# Tuning an antibody against a bacterial toxin

The target is a cytotoxic translational repressor from a toxin-antitoxin system of Neisseriaceae. The site spans strands, helices and loops, mixing hydrophobic side chains with polar and charged ones.

Target sequence: MPKVFWTPKATKQLLKIDPKNRAAISNKAKSLSAFPDVEADIKKMAGMADTYRLRVGNYRLIFQWQKNQEPHIIEIQQVETRQSVYKN

Starting antibody Fv: VH: EVQLVESGGGLVKPGGSLRLSCAASGFTFSDHWMHWVRQTPEKRLEWVATISKDGGSTYFPDSVKGRFTISRDNAKNSLYLQMNSLRAEDTAVYYCAREYDDPLFFTYYGMDVWGQGTTVTVSS VL: DIVMTQTPLSLSVTPGQPASISCKSSQRPKYSYQTVLRNWYLQKPGQSPQLLIYYLFLRFSGVPDRFSGSGSGTDFTLKISRVEAEDVGVYYCMQKLGNRSTFGGGTKVEIK

All structures and outcomes here come from computation, not from experiment. Numbering is sequential along each chain. Antibody residues are marked heavy or light, and all others belong to the target. Each candidate is compared with the reference, the best design so far.

## 1. Heavy E99→W / heavy Y109→W

In CDR-H3, heavy E99 forms a salt bridge with target K3, and heavy Y109 rests on F5. With both changed to tryptophan, the antibody is predicted to bind less readily. No reliable pose emerges, so lost charge pairing and crowding are only possible explanations.

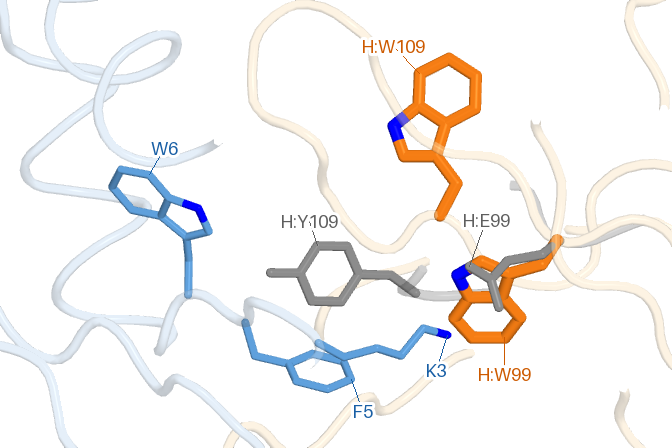
Heavy E99→W / heavy Y109→W overlaid on the earlier pose, with old side chains gray, new ones orange and target K3, F5 and W6 blue. In every panel, a dashed line is a polar contact in that particular model; the description keeps to bonds found in a majority of the models.

## 2. Heavy Y108→N / light F57→L

Heavy Y108 lies against target K3, while light F57 in CDR-L2 covers P8, T11 and K12. I'd call this pair a winner for predicted binding, and it becomes the reference.

Heavy N108 reaches both K3 and F5, whereas light L57 only grazes P8 and K12. Smaller side chains may let the loops settle better, but neither mutation can be credited alone.

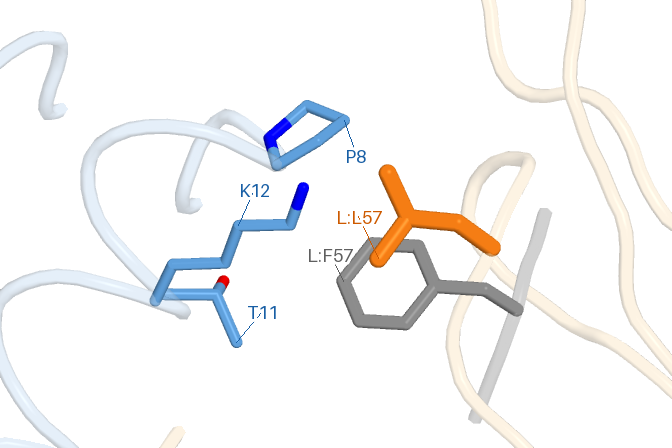
Light F57→L beside target P8, T11 and K12.

## 3. Heavy P103→A / light G98→D

Heavy P103 brushes target S26 and K30, and light G98 in CDR-L3 just reaches Q69. Following these mutations, the target is expected to be bound less well than by the reference. The antibody cannot be placed with confidence. Proline restricts the backbone and glycine permits unusual turns, so either may be shaping its loop.

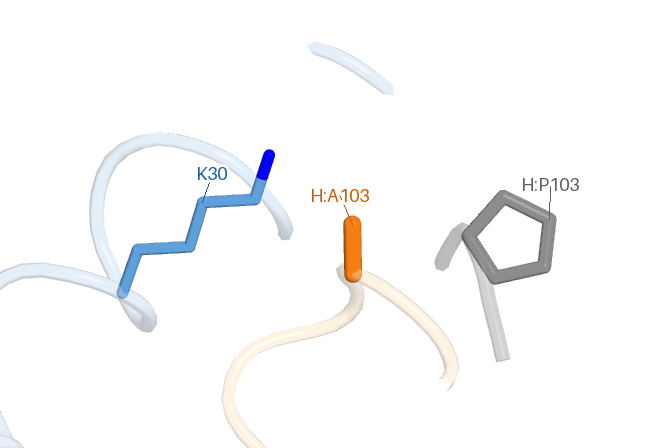
Heavy P103→A overlaid on the earlier pose, near target K30.

## 4. Heavy F106→T / light Y33→F

Heavy F106 sits against target V4, A29 and K30. Light Y33 in CDR-L1 contacts Q64 and Q66, with a backbone hydrogen bond to the latter. This pair hurts modelled binding.

Heavy T106 keeps only K30, while light F33 retains the backbone bond and touches Q66 and N68. Contact with F5 passes from heavy N108 to heavy Y109. Reduced hydrophobic packing is a plausible cause, though the missing tyrosine hydroxyl could also matter.

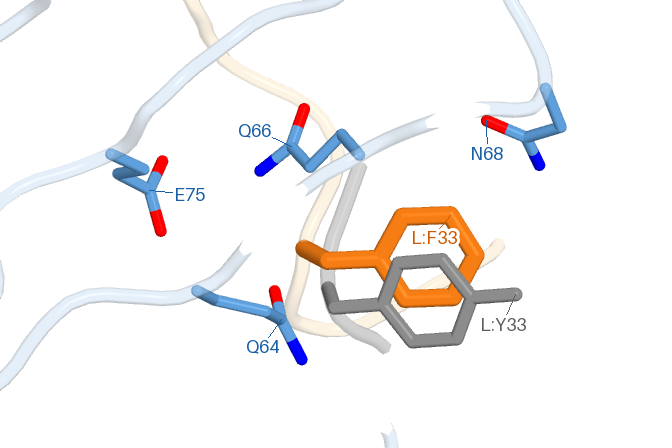
Light Y33→F with target Q64, Q66, N68 and E75.

## 5. Heavy N108→Y / light T35→R

Heavy N108 touches target K3 and F5. Light T35 lies against F5 and hydrogen-bonds to Q66 and E75. With tyrosine restored and arginine added, the antibody is predicted to bind far less readily, and has no dependable pose. Arginine may be too long for the threonine's niche, but the reversion could contribute too.

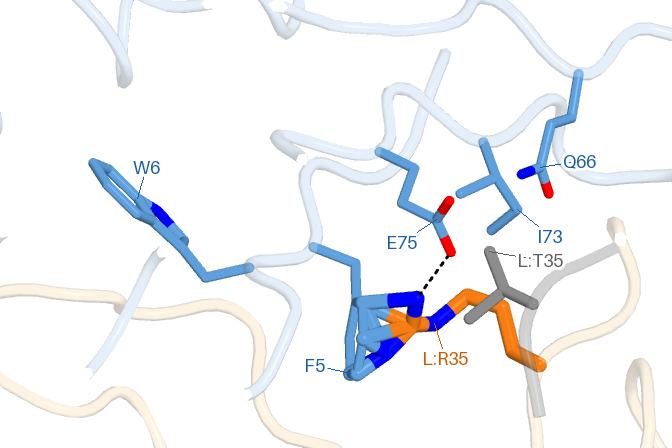
Light T35→R among target F5, W6, Q66, I73 and E75.

## 6. Heavy T107→I / light Y55→M

Heavy T107 contacts target V4 and F5. Light Y55 runs along F5 through P8 and hydrogen-bonds to the backbone of W6 and T7. I'd call this pair a loser for predicted binding, by a wide margin. Its placement is uncertain, but both mutations remove a hydroxyl, and methionine is unlikely to replace the tyrosine's bonds.

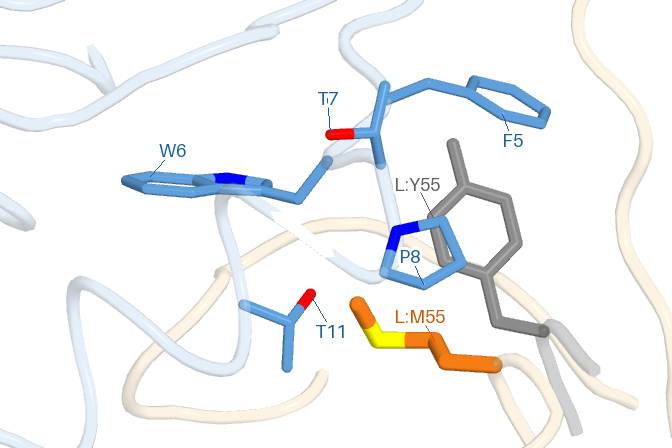
Light Y55→M beside target F5, W6, T7, P8 and T11.

## 7. Light T35→H

Light T35, with its F5 contact and hydrogen bonds to Q66 and E75, now changes alone. Following the mutation, the target is expected to be held less well than by the reference. No trustworthy pose results. While the loop sits this way, the position probably suits a small polar side chain better than a ring.

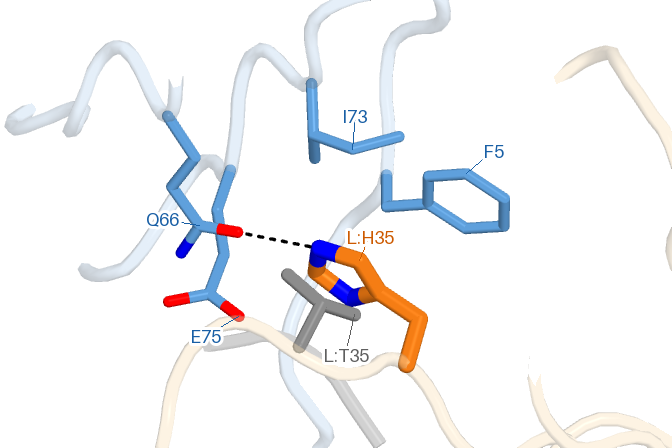
Light T35→H with target F5, Q66, I73 and E75.

## 8. Heavy T107→V

Let's talk about heavy T107, which leans on target V4 and F5. Valine keeps its shape but swaps the hydroxyl for a methyl group. This greatly hurts computed binding and leaves the pose unresolved. The hydroxyl therefore seems important, perhaps for loop structure, although the target contacts do not show why. That reading also fits the isoleucine in candidate 6.

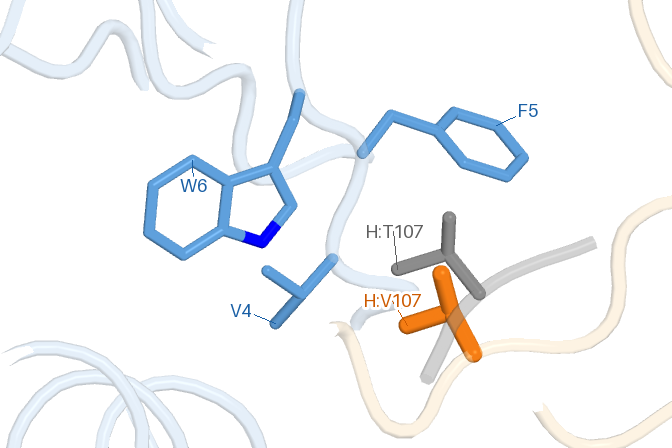
Heavy T107→V beside target V4, F5 and W6.

## 9. Heavy L104→K / light Y33→S

Heavy L104 rests on target R22 and makes a backbone hydrogen bond with S26, while light Y33 meets Q64 and Q66. So mutated, the antibody is predicted to bind much less readily. No convincing pose is found. Lysine may be repelled by R22, and serine may give up the ring's packing, but the effects cannot be separated.

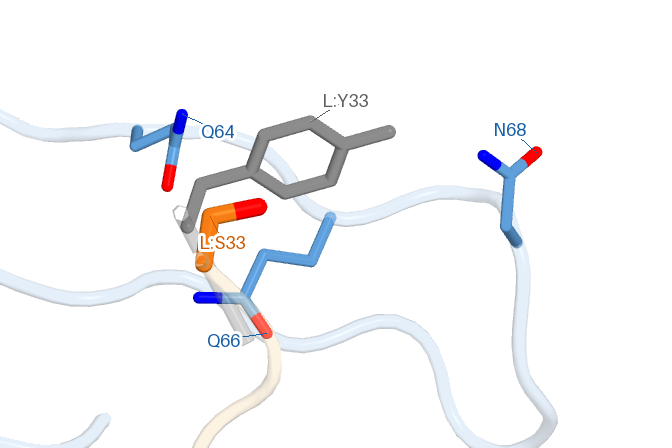
Light Y33→S near target Q64, Q66 and N68.

## 10. Light V36→N

Light V36 in CDR-L1 has no consistent contact with the target. I'd call asparagine here a big winner for predicted binding, and it joins the reference.

Light N36 hydrogen-bonds to the backbone of W6 and T7 and to T11, and lies against P8. Its amide can both donate and accept hydrogen bonds, which probably suits this accessible backbone. The wider interface shifts as well: light Y31 gains contacts with Q66 and Q69 and a hydrogen bond to N68, while heavy Y59 leaves E70 and P71, and heavy E99 loses its salt bridge with K3.

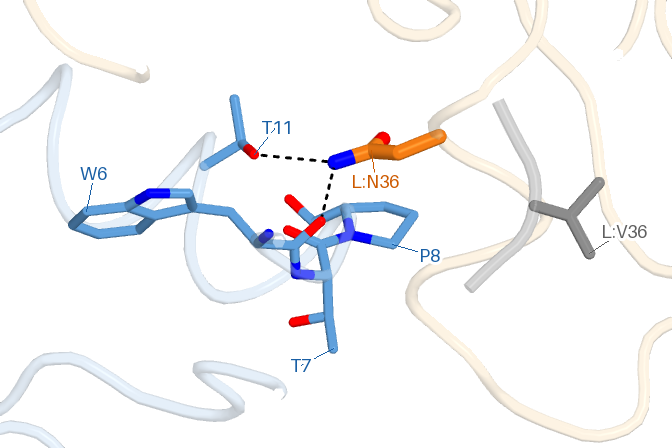
Light V36→N with target W6, T7, P8 and T11, the old antibody overlaid on the new pose.

## 11. Heavy N108→D

Heavy N108 now only skims target K3. Following the change to aspartate, the target is expected to be bound less well than by the reference.

Yet heavy D108 forms a salt bridge with K3 and touches F5, so the contacts do not explain the result. Stripping water from the charges may cost more than pairing them returns.

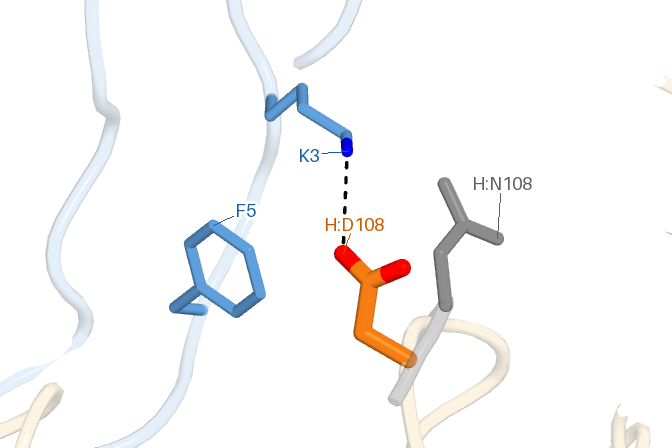
Heavy N108→D beside target K3 and F5.

## 12. Light Y31→V / light L58→K

Consider light Y31, which contacts target Q66 and Q69 and hydrogen-bonds to N68, and light L58, which rests on T11. Replacing them hurts modelled binding.

Light V31 merely brushes Q66 and E75, and light K58 scarcely reaches L15. Light T35 gains packing against P8, apparently too little to offset the thinner contacts at the mutated positions.

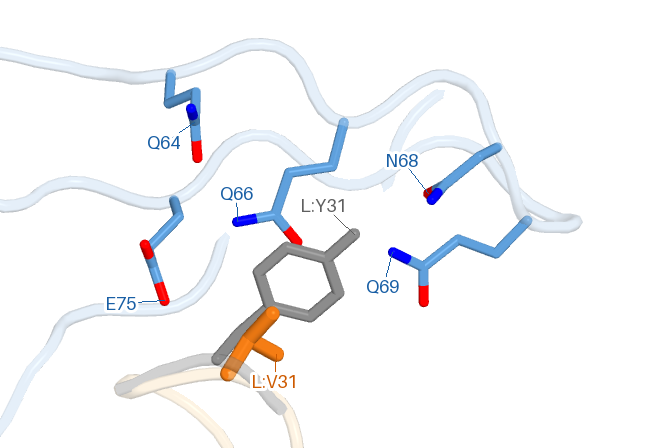
Light Y31→V among target Q64, Q66, N68, Q69 and E75.

## 13. Light S32→E / light T35→M

Light S32 touches target T7 and makes a backbone hydrogen bond with E75. Light T35, by now, only grazes P8. With both mutations, the antibody is predicted to bind more readily and becomes the reference.

Light E32 and light M35 keep the same contacts, and light L58 loses T11, so the contacts leave the gain unexplained. Light position 35 has left its earlier niche by Q66 and E75, which may be why it now tolerates a larger side chain.

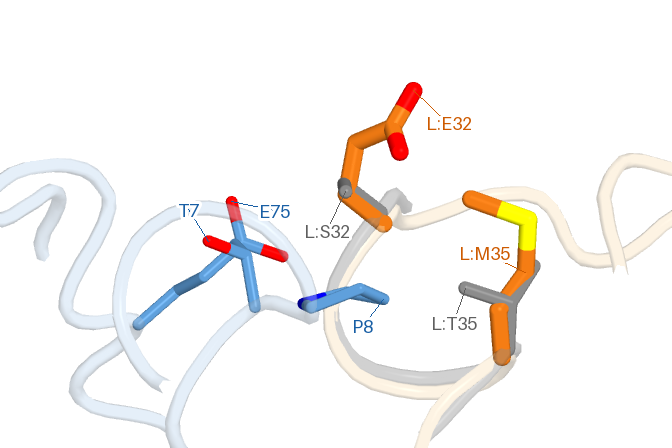
Light S32→E / light T35→M with target T7, P8 and E75.

## 14. Light L37→Y

Light L37 presses against target F5. I'd call tyrosine here a major loser for predicted binding.

Light Y37 still meets F5, but heavy F105 loses L15 and heavy Y109 loses a hydrogen bond to K3. The larger ring may nudge the target away from CDR-H3.

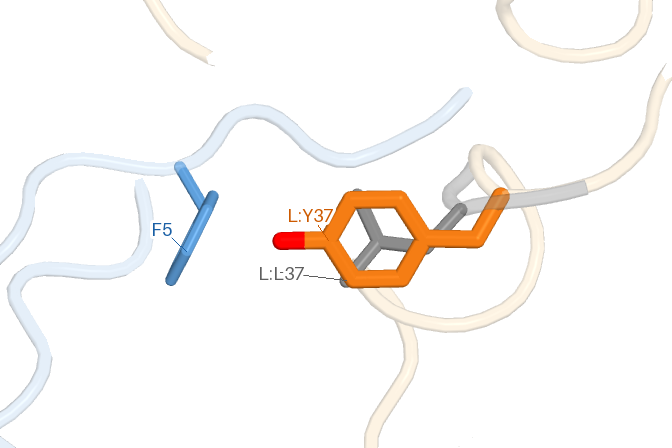
Light L37→Y beside target F5.

## 15. Light N36→Q

Light N36 bonds to target T11 and the backbone of W6 and T7, and glutamine extends the same amide by one carbon. Following this mutation, the target is expected to be bound far less well than by the reference.

Light Q36 keeps the T11 bond and touches T7 and P8, but the backbone bonds vanish. Light L56 also loses P8, and light L57 loses K12. The amide apparently needs the shorter reach.

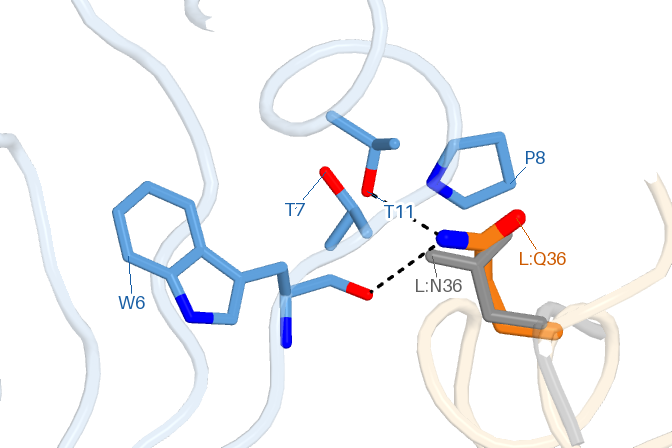
Light N36→Q with target W6, T7, P8 and T11.

## 16. Light N36→W

Let's talk about tryptophan in place of light N36, which sits on target P8 amid its bonds to W6, T7 and T11. It badly hurts computed binding, and no reliable pose remains. The bulky ring probably cannot fit the space or reproduce the amide's bonds.

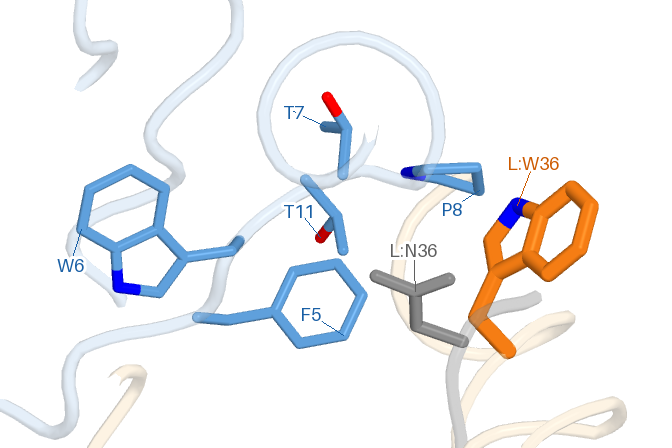
Light N36→W near target F5, W6, T7, P8 and T11.

## 17. Light N99→M

Light N99 in CDR-L3 makes no lasting contact with the target. Given methionine here, the antibody is predicted to bind less readily.

Light M99 reaches P71, but light L56 and light L57 lose P8 and K12, respectively. A contact gained at one edge may loosen another.

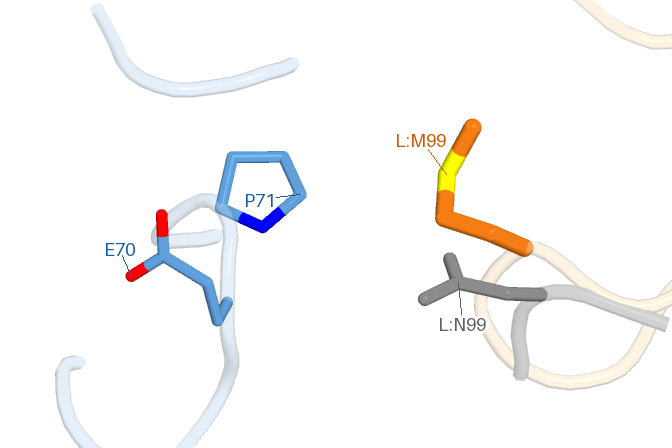
Light N99→M beside target E70 and P71.

## The resulting design

Candidate 13 is the best overall, with a confidently modelled interface and far better predicted binding than the start. It carries heavy Y108→N / light S32→E / light T35→M / light V36→N / light F57→L.

Final sequence: VH: EVQLVESGGGLVKPGGSLRLSCAASGFTFSDHWMHWVRQTPEKRLEWVATISKDGGSTYFPDSVKGRFTISRDNAKNSLYLQMNSLRAEDTAVYYCAREYDDPLFFTNYGMDVWGQGTTVTVSS VL: DIVMTQTPLSLSVTPGQPASISCKSSQRPKYEYQMNLRNWYLQKPGQSPQLLIYYLLLRFSGVPDRFSGSGSGTDFTLKISRVEAEDVGVYYCMQKLGNRSTFGGGTKVEIK

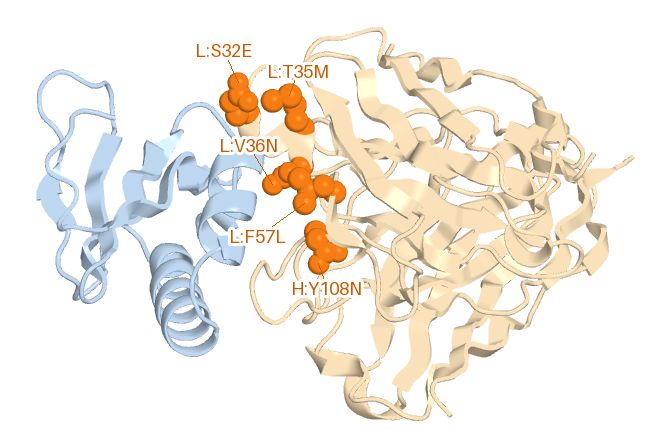
The final complex, with the target pale blue, the antibody pale orange and side chains that differ from the start as orange spheres.

## What this target wants

The predictions favor a short amide at light position 36, bonding to target T11 and the backbone of W6 and T7. Around target F5, they favor leucine over tyrosine at light 37 and threonine over valine at heavy 107. Neutral asparagine is preferred to aspartate at heavy 108.

Hydrophobic heavy L104, heavy F105 and heavy F106 cover the target's helices. Tyrosines supply packing and hydrogen bonds: heavy Y109 at K3 and F5, light Y55 at W6, and light Y31 and light Y33 between Q66 and E75. The predictions support keeping these, although none is mutated alone.

They disfavor extra bulk at light 36 or light 37, losing the hydroxyl at heavy 107, and replacing heavy P103 and light G98 together. A new salt bridge or peripheral contact can accompany weaker predicted binding, so judge each mutation across the whole interface.